# Changes to a nanobody against NADH dehydrogenase 1 alpha subcomplex subunit 2

The target is NADH dehydrogenase [ubiquinone] 1 alpha subcomplex subunit 2 from Echinostomatoidea.

Target sequence: MSTTMASLAKFGPKVKELRILLSPSAVSSKGTREFLTKHYATLKRENPQLKFMIREAQGTSPKVYTRYEYGKEAMISLVDNSAEEVLEKIKDLSRC

Starting nanobody, numbered sequentially along the chain: QVQLVESGGGLVQAGGSLRLSCAASERLSSDWDVGWFRQAPGKEREFVAAIYGSLGIKDYADSVKGRFTISRDNNKNTISLQMNSLKPEDTAVYYCAARDPESDGPGGDGFAHWGQGTQVTVSS

Modelled complex:
């Protein structure tokens, strides 16, 4: 077990909000649910300025919306991603 | 306008237990975040525990893991903190806090609704 505590991801001031949509039950959202269970609390603590929301809806495919300055938004699909793949996509968003 | 009121604080011997309760003046949607913070004299307020959203993701400060348990009863509109194996360093004013995840306000610490606090004193 590593004793080193490293940040999962640090978002700059240009990223205003992350919104993760997922199904509470569908298989395509399983990795996204696991990602949230494992890492959501840590990411919120590391990014207190970031509005980081979870939205559940039956029948929706998993995805993350990112809101930037001036109302700009982008979306990335999380369909069938593992928890680790979702984490890497979130880390990639933090480097923007 | 949500008001939060803590109760259950008091004086307890080291090794003892207390259960804090927080009543909200209105029903909070299950997707709100709720939590407990504490502040000892001369120190900054620190995170203790939280329940995030309707998935019910729980988190605890390292200093209280295994000893404290946060719980939420949406039917009674209450948030509780069971504190076991109390130590003198747990002495502080404990605050209940809540956040509407749909708010567009500044992201800071994120919690916008705070109780007045309840004193917990753990004697050695």

All structures and shifts in binding described here are computed predictions, and none has been measured.

1. The first variant makes S103W and G105E in the nanobody's CDR3, where neither original residue has a steady contact with the target. Predicted affinity rises, and the variant becomes the parent. The pose shifts, E105 forms a salt bridge with target K51, and binder D59 and P106 settle against target R45 and Q49, although binder S54 loses its hydrogen bond to target E56. W103 finds no stable partner, so the charge pair is a plausible explanation, but the two changes are not separated.

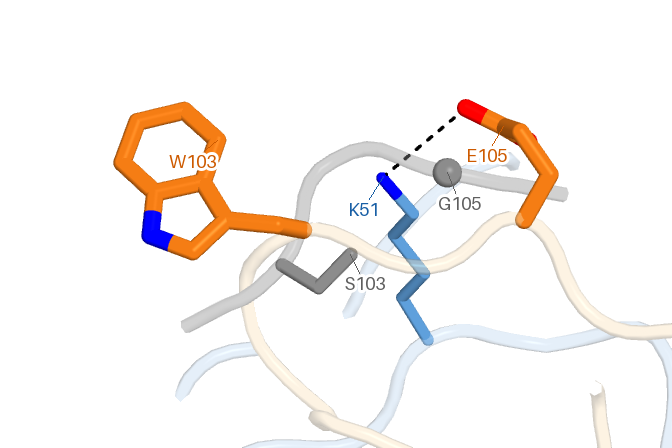
G105E and S103W are shown with target K51, with old side chains in gray, new ones in orange and target residues in blue. These views use one predicted model apiece and draw its polar contacts as dashes; a bond that most other predictions lack is treated as absent in the text.

2. I57V in CDR2 comes with R99E and P106D in CDR3. In the parent, I57 rests on target Y40, R99 sits near the like charge of target K44, and P106 lies against target Q49 and K51. Predicted affinity falls sharply. The variant cannot be placed with confidence, so the cause is unclear, but any benefit from putting acids near those lysines seems to be outweighed.

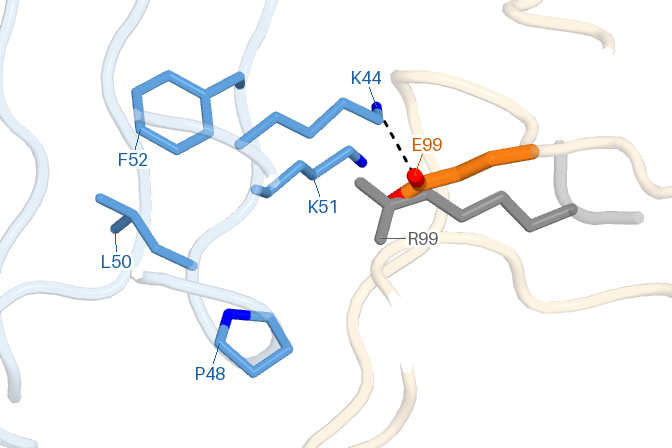
R99E is shown with target K44, P48, L50, K51 and F52.

3. E105M and G108D replace the CDR3 glutamate paired with target K51 and a glycine that grazes target P48. Together they are predicted to impair binding. No reliable pose emerges, though methionine cannot keep the salt bridge, which may account for part of the loss.

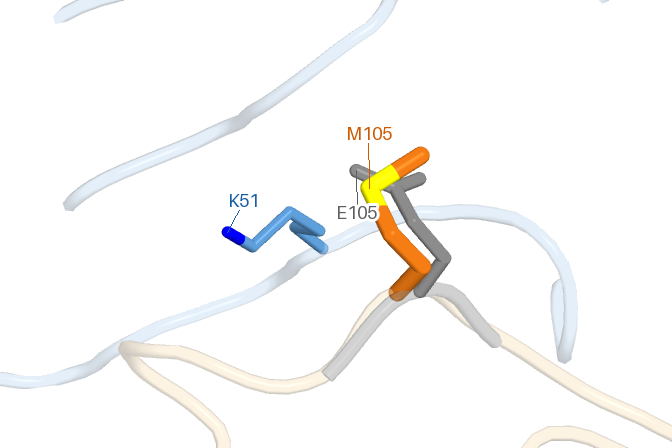
E105M is shown with target K51.

4. CDR2 takes Y52R, S54E and L55Q. Y52 lies against Y40, A41 and K44 on the target's helical surface, S54 brushes target Y40 and I54, and L55 contacts target L36 and I54. The result is a large fall in predicted affinity, with no dependable model of the complex. Charged and polar side chains probably suit this largely nonpolar patch poorly.

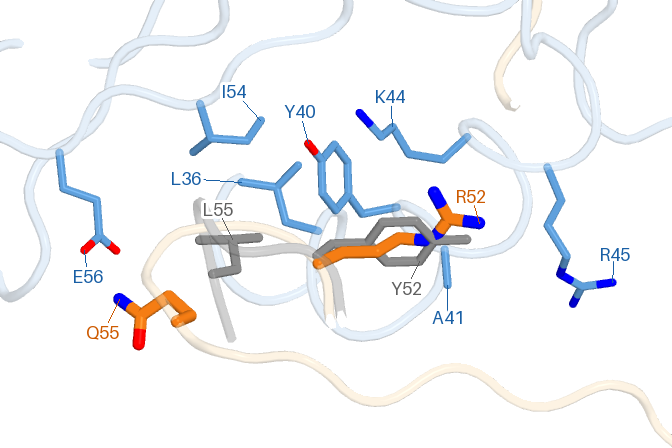
Y52R and L55Q are laid onto the parent's pose, with target L36, Y40, A41, K44 and I54.

5. P101G and E102A alter CDR3 where it faces a target strand. P101 lightly touches target K51 and M53, while E102 leans on M53 and pairs with target R55. Binding is predicted to suffer badly, and the pose becomes uncertain. Removing the carboxylate and loosening the loop with glycine could both contribute.

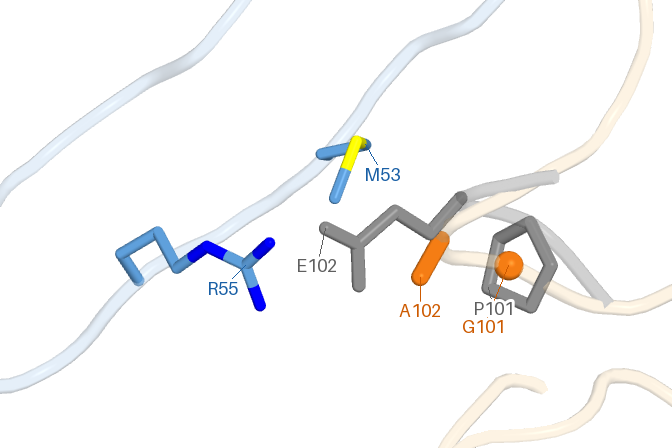
E102A and P101G are laid onto the parent's pose, with target M53 and R55.

6. This variant combines L55N, R99L and G108S. The old leucine sits on target L36 and I54, the arginine near target K44, and the glycine at the edge of target P48. Predicted affinity falls. Without a trustworthy pose no single change can be blamed, although asparagine is probably a poor substitute in a hydrophobic contact.

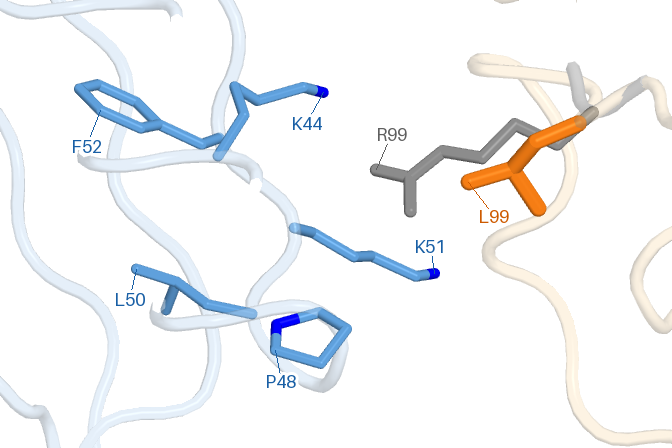
R99L is laid onto the parent's pose, with target K44, P48 and L50.

7. D109F alone replaces a CDR3 aspartate that only skims target P48. It is predicted to improve binding and is carried forward. The phenylalanine makes the same marginal contact, so the contacts do not explain the gain.

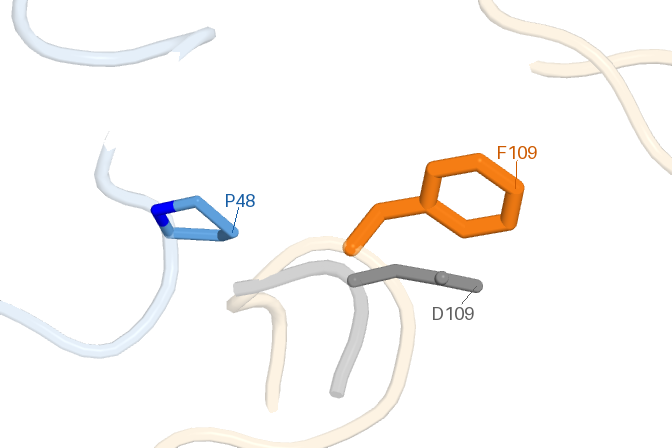
D109F is shown with target P48.

8. I57Y enlarges the CDR2 residue resting on target Y40, and E102T replaces the CDR3 partner of target R55. Predicted affinity drops steeply, and no convincing pose is found. Threonine cannot make the salt bridge and tyrosine may crowd the helix, so either could be responsible.

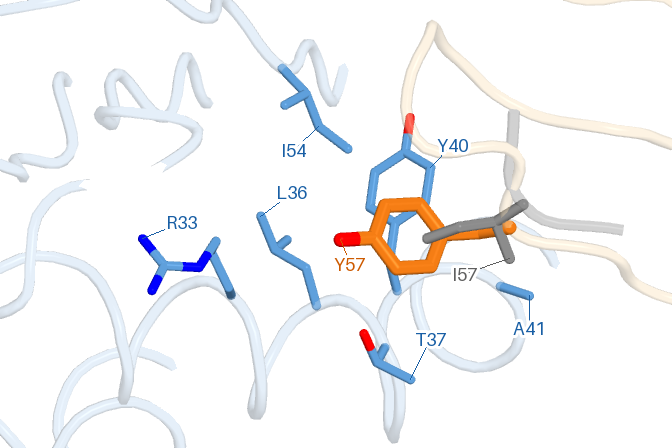
I57Y is shown with target R33, L36, T37, Y40 and A41.

9. P106L exchanges the CDR3 proline lying against target Q49. This single change is predicted to impair binding severely. Leucine still reaches Q49, and binder E102 gains a backbone hydrogen bond to target K51, but binder E105 loses its salt bridge to that lysine and binder D59 its packing against target R45. In this parent, the proline may hold the loop in a shape that supports those contacts.

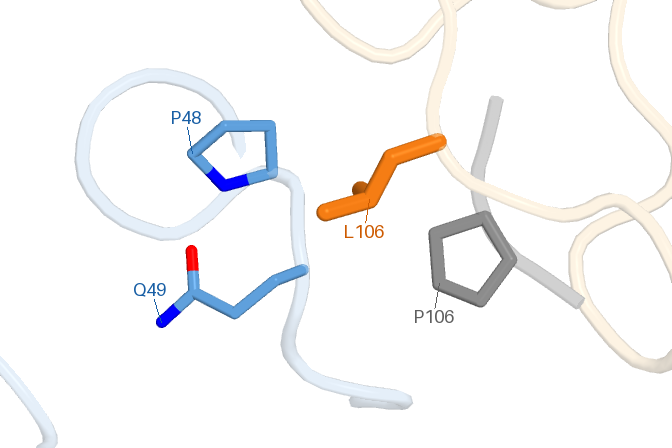
P106L is shown with target P48 and Q49.

10. P106L, again at the contact with target Q49, is paired with G108P at a glycine that now has no steady partner. Predicted affinity ends up far below the parent's. Neither new residue holds a contact, and the gains and losses elsewhere repeat those of the previous variant. A proline at 108 apparently cannot stand in for the one at 106.

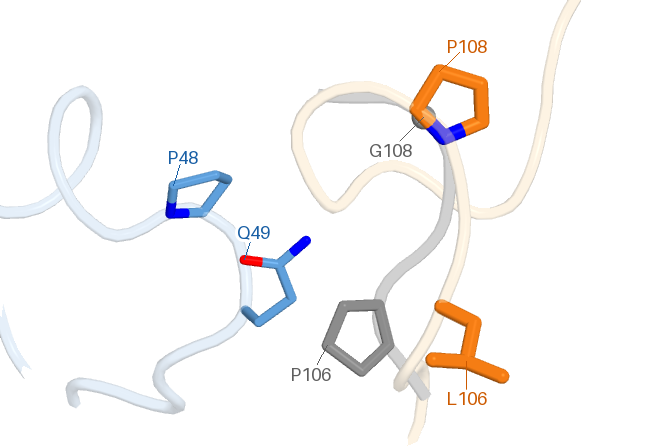
P106L and G108P are shown with target P48 and Q49.

11. L55G, E105Y and F109D change the leucine on target L36 and I54, the glutamate paired with target K51, and the phenylalanine beside target P48. A large loss of predicted affinity follows, and the binding mode is unresolved. The variant gives up a hydrophobic side chain and a charge pair while undoing the favorable change at 109, so the costs may add up.

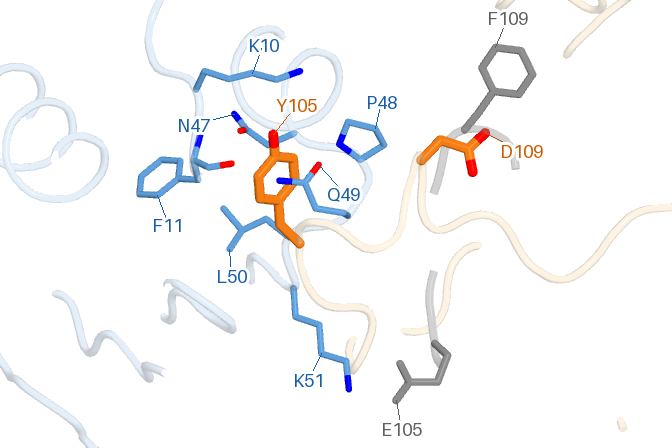
E105Y and F109D are laid onto the parent's pose, with target P48, Q49 and K51.

12. Y52I in CDR2 joins D104T and F109T in CDR3. Y52 spans target Y40, A41 and K44, whereas D104 and F109 only brush target K51 and P48, respectively. Predicted affinity falls a long way. There is no secure pose to inspect, but isoleucine probably cannot cover the helix as the flat ring does, and losing F109 may also matter.

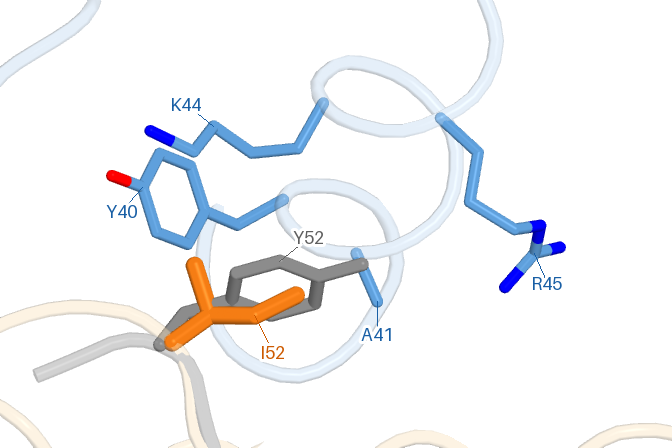
Y52I is laid onto the parent's pose, with target Y40, A41, K44 and R45.

13. CDR3 receives P101D, W103S and P106L. P101 now rests on target M53, W103 grazes target K51, and P106 contacts target Q49. The combination is predicted to improve binding and becomes the parent. D101 keeps the M53 contact and adds a salt bridge to target R55, while S103 and L106 touch what their predecessors did. Binder D31 and I57 pick up target R55 and L36. As before with P106L, target K51 gains a backbone hydrogen bond from binder E102 and loses its salt bridge with E105. The new contacts around R55 may compensate, which would explain why leucine is tolerated here despite its cost alone.

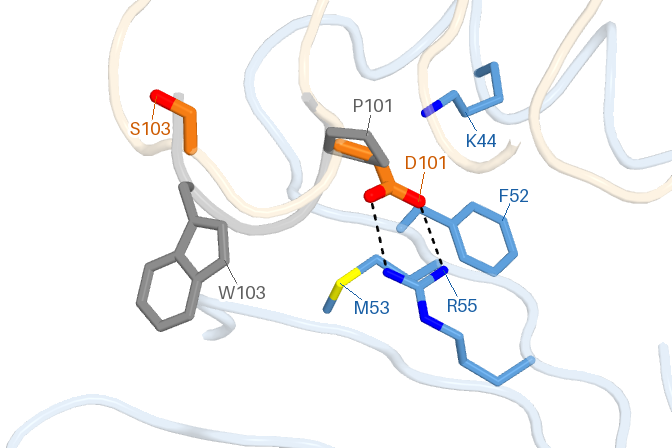
P101D and W103S are shown with target K44, F52, M53 and R55.

14. D59Q and G110Y replace a CDR2 aspartate that touches target A41 and pairs with target R45, and a CDR3 glycine just within reach of target P48. Binding is predicted to be much weaker, and the complex cannot be modelled confidently. Losing the charge opposite R45 is a likely cost, though a bulky ring at 110 could also disturb the loop.

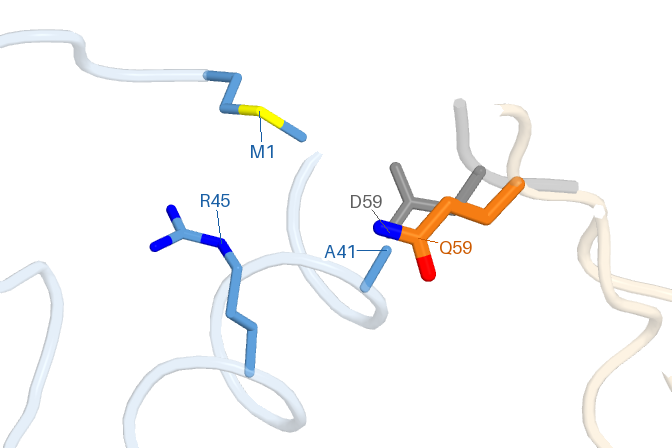
D59Q is shown with target M1, A41 and R45.

15. L55Y is combined with D101Q. In this parent, L55 contacts target I54 and E56, and D101 lies on target M53 while pairing with R55. Predicted affinity rises, and both changes are kept. Y55 covers target L36 as well as I54 and E56. Q101 stays on M53 and trades the salt bridge for a hydrogen bond to target K44, and binder R99 now hydrogen bonds to the target backbone at P48 and L50. Broader aromatic coverage and the new hydrogen bonds seem to outweigh the losses, which include binder D31 and E102 packing against target R55 and M53.

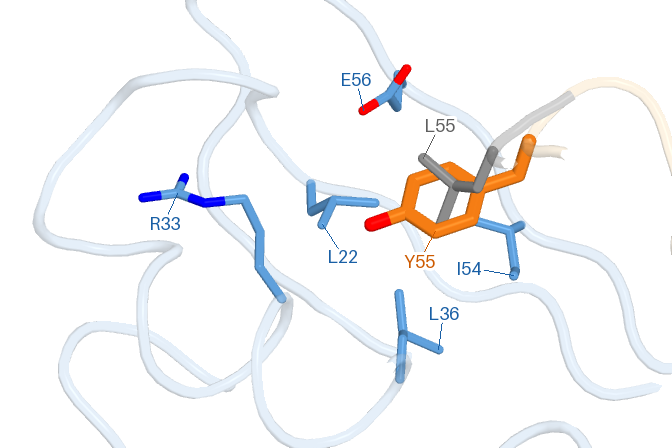
L55Y is shown with target L22, R33, L36, I54 and E56.

16. Q101S shortens the CDR3 side chain that reaches target K44 and M53. Predicted affinity falls sharply. Serine only grazes target K51 and M53. Binder I57 leaves target L36 and binder R99 loses its bond to target L50, while binder S54, Y55 and E102 gain contacts. Serine is probably too short either to reach K44 or to cover M53.

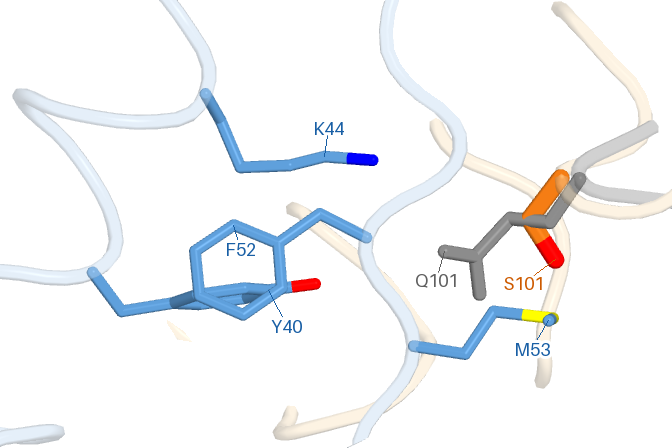
Q101S is shown with target Y40, K44, F52 and M53.

The best design overall is variant 15, with predicted binding far better than the starting nanobody's. It carries L55Y, P101Q, G105E, P106L and D109F, with position 103 back to serine.

Final sequence: QVQLVESGGGLVQAGGSLRLSCAASERLSSDWDVGWFRQAPGKEREFVAAIYGSYGIKDYADSVKGRFTISRDNNKNTISLQMNSLKPEDTAVYYCAARDQESDELGGFGFAHWGQGTQVTVSS

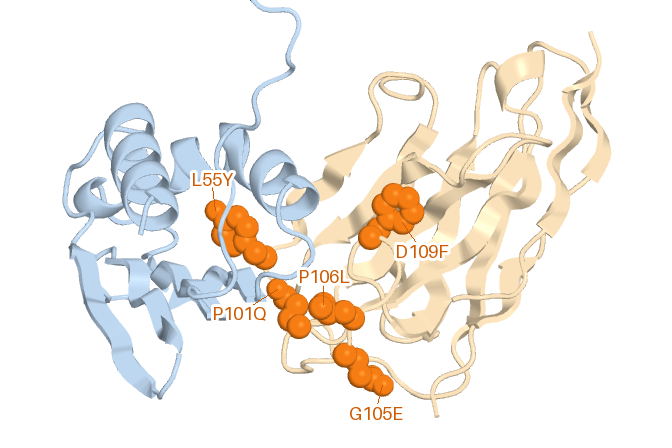
The final complex is shown with the target in pale blue, the binder in pale orange and side chains that differ from the start as orange spheres.

The predictions favor a binder that covers the target's nonpolar patch and meets the surrounding basic residues with acids. In the confidently modelled final complex, CDR2 supplies the cover, with aromatic Y52 and Y55 and aliphatic I57 lying across target L36, Y40, A41 and I54. Binder D31 and E102 pair with target R55, D33 with target K44, D104 with target K51, and D59 with target R45, which framework F47 also contacts.

In CDR3, the predictions favor a side chain at 101 that can lie on target M53 and also make a polar contact, as glutamine does. Binder R99 appears worth keeping for its hydrogen bonds to the target backbone, despite the nearby positive charge. Phenylalanine is preferred to aspartate at 109 for no evident structural reason, and leucine at 106 is tolerated only in the company of other loop changes.

The clearest changes to avoid are serine at 101 and P106L on its own. The predictions also argue against removing the ring at 52, placing glycine or an amide at 55, and neutralizing D59 or E102, although that evidence comes from variants with several changes at once.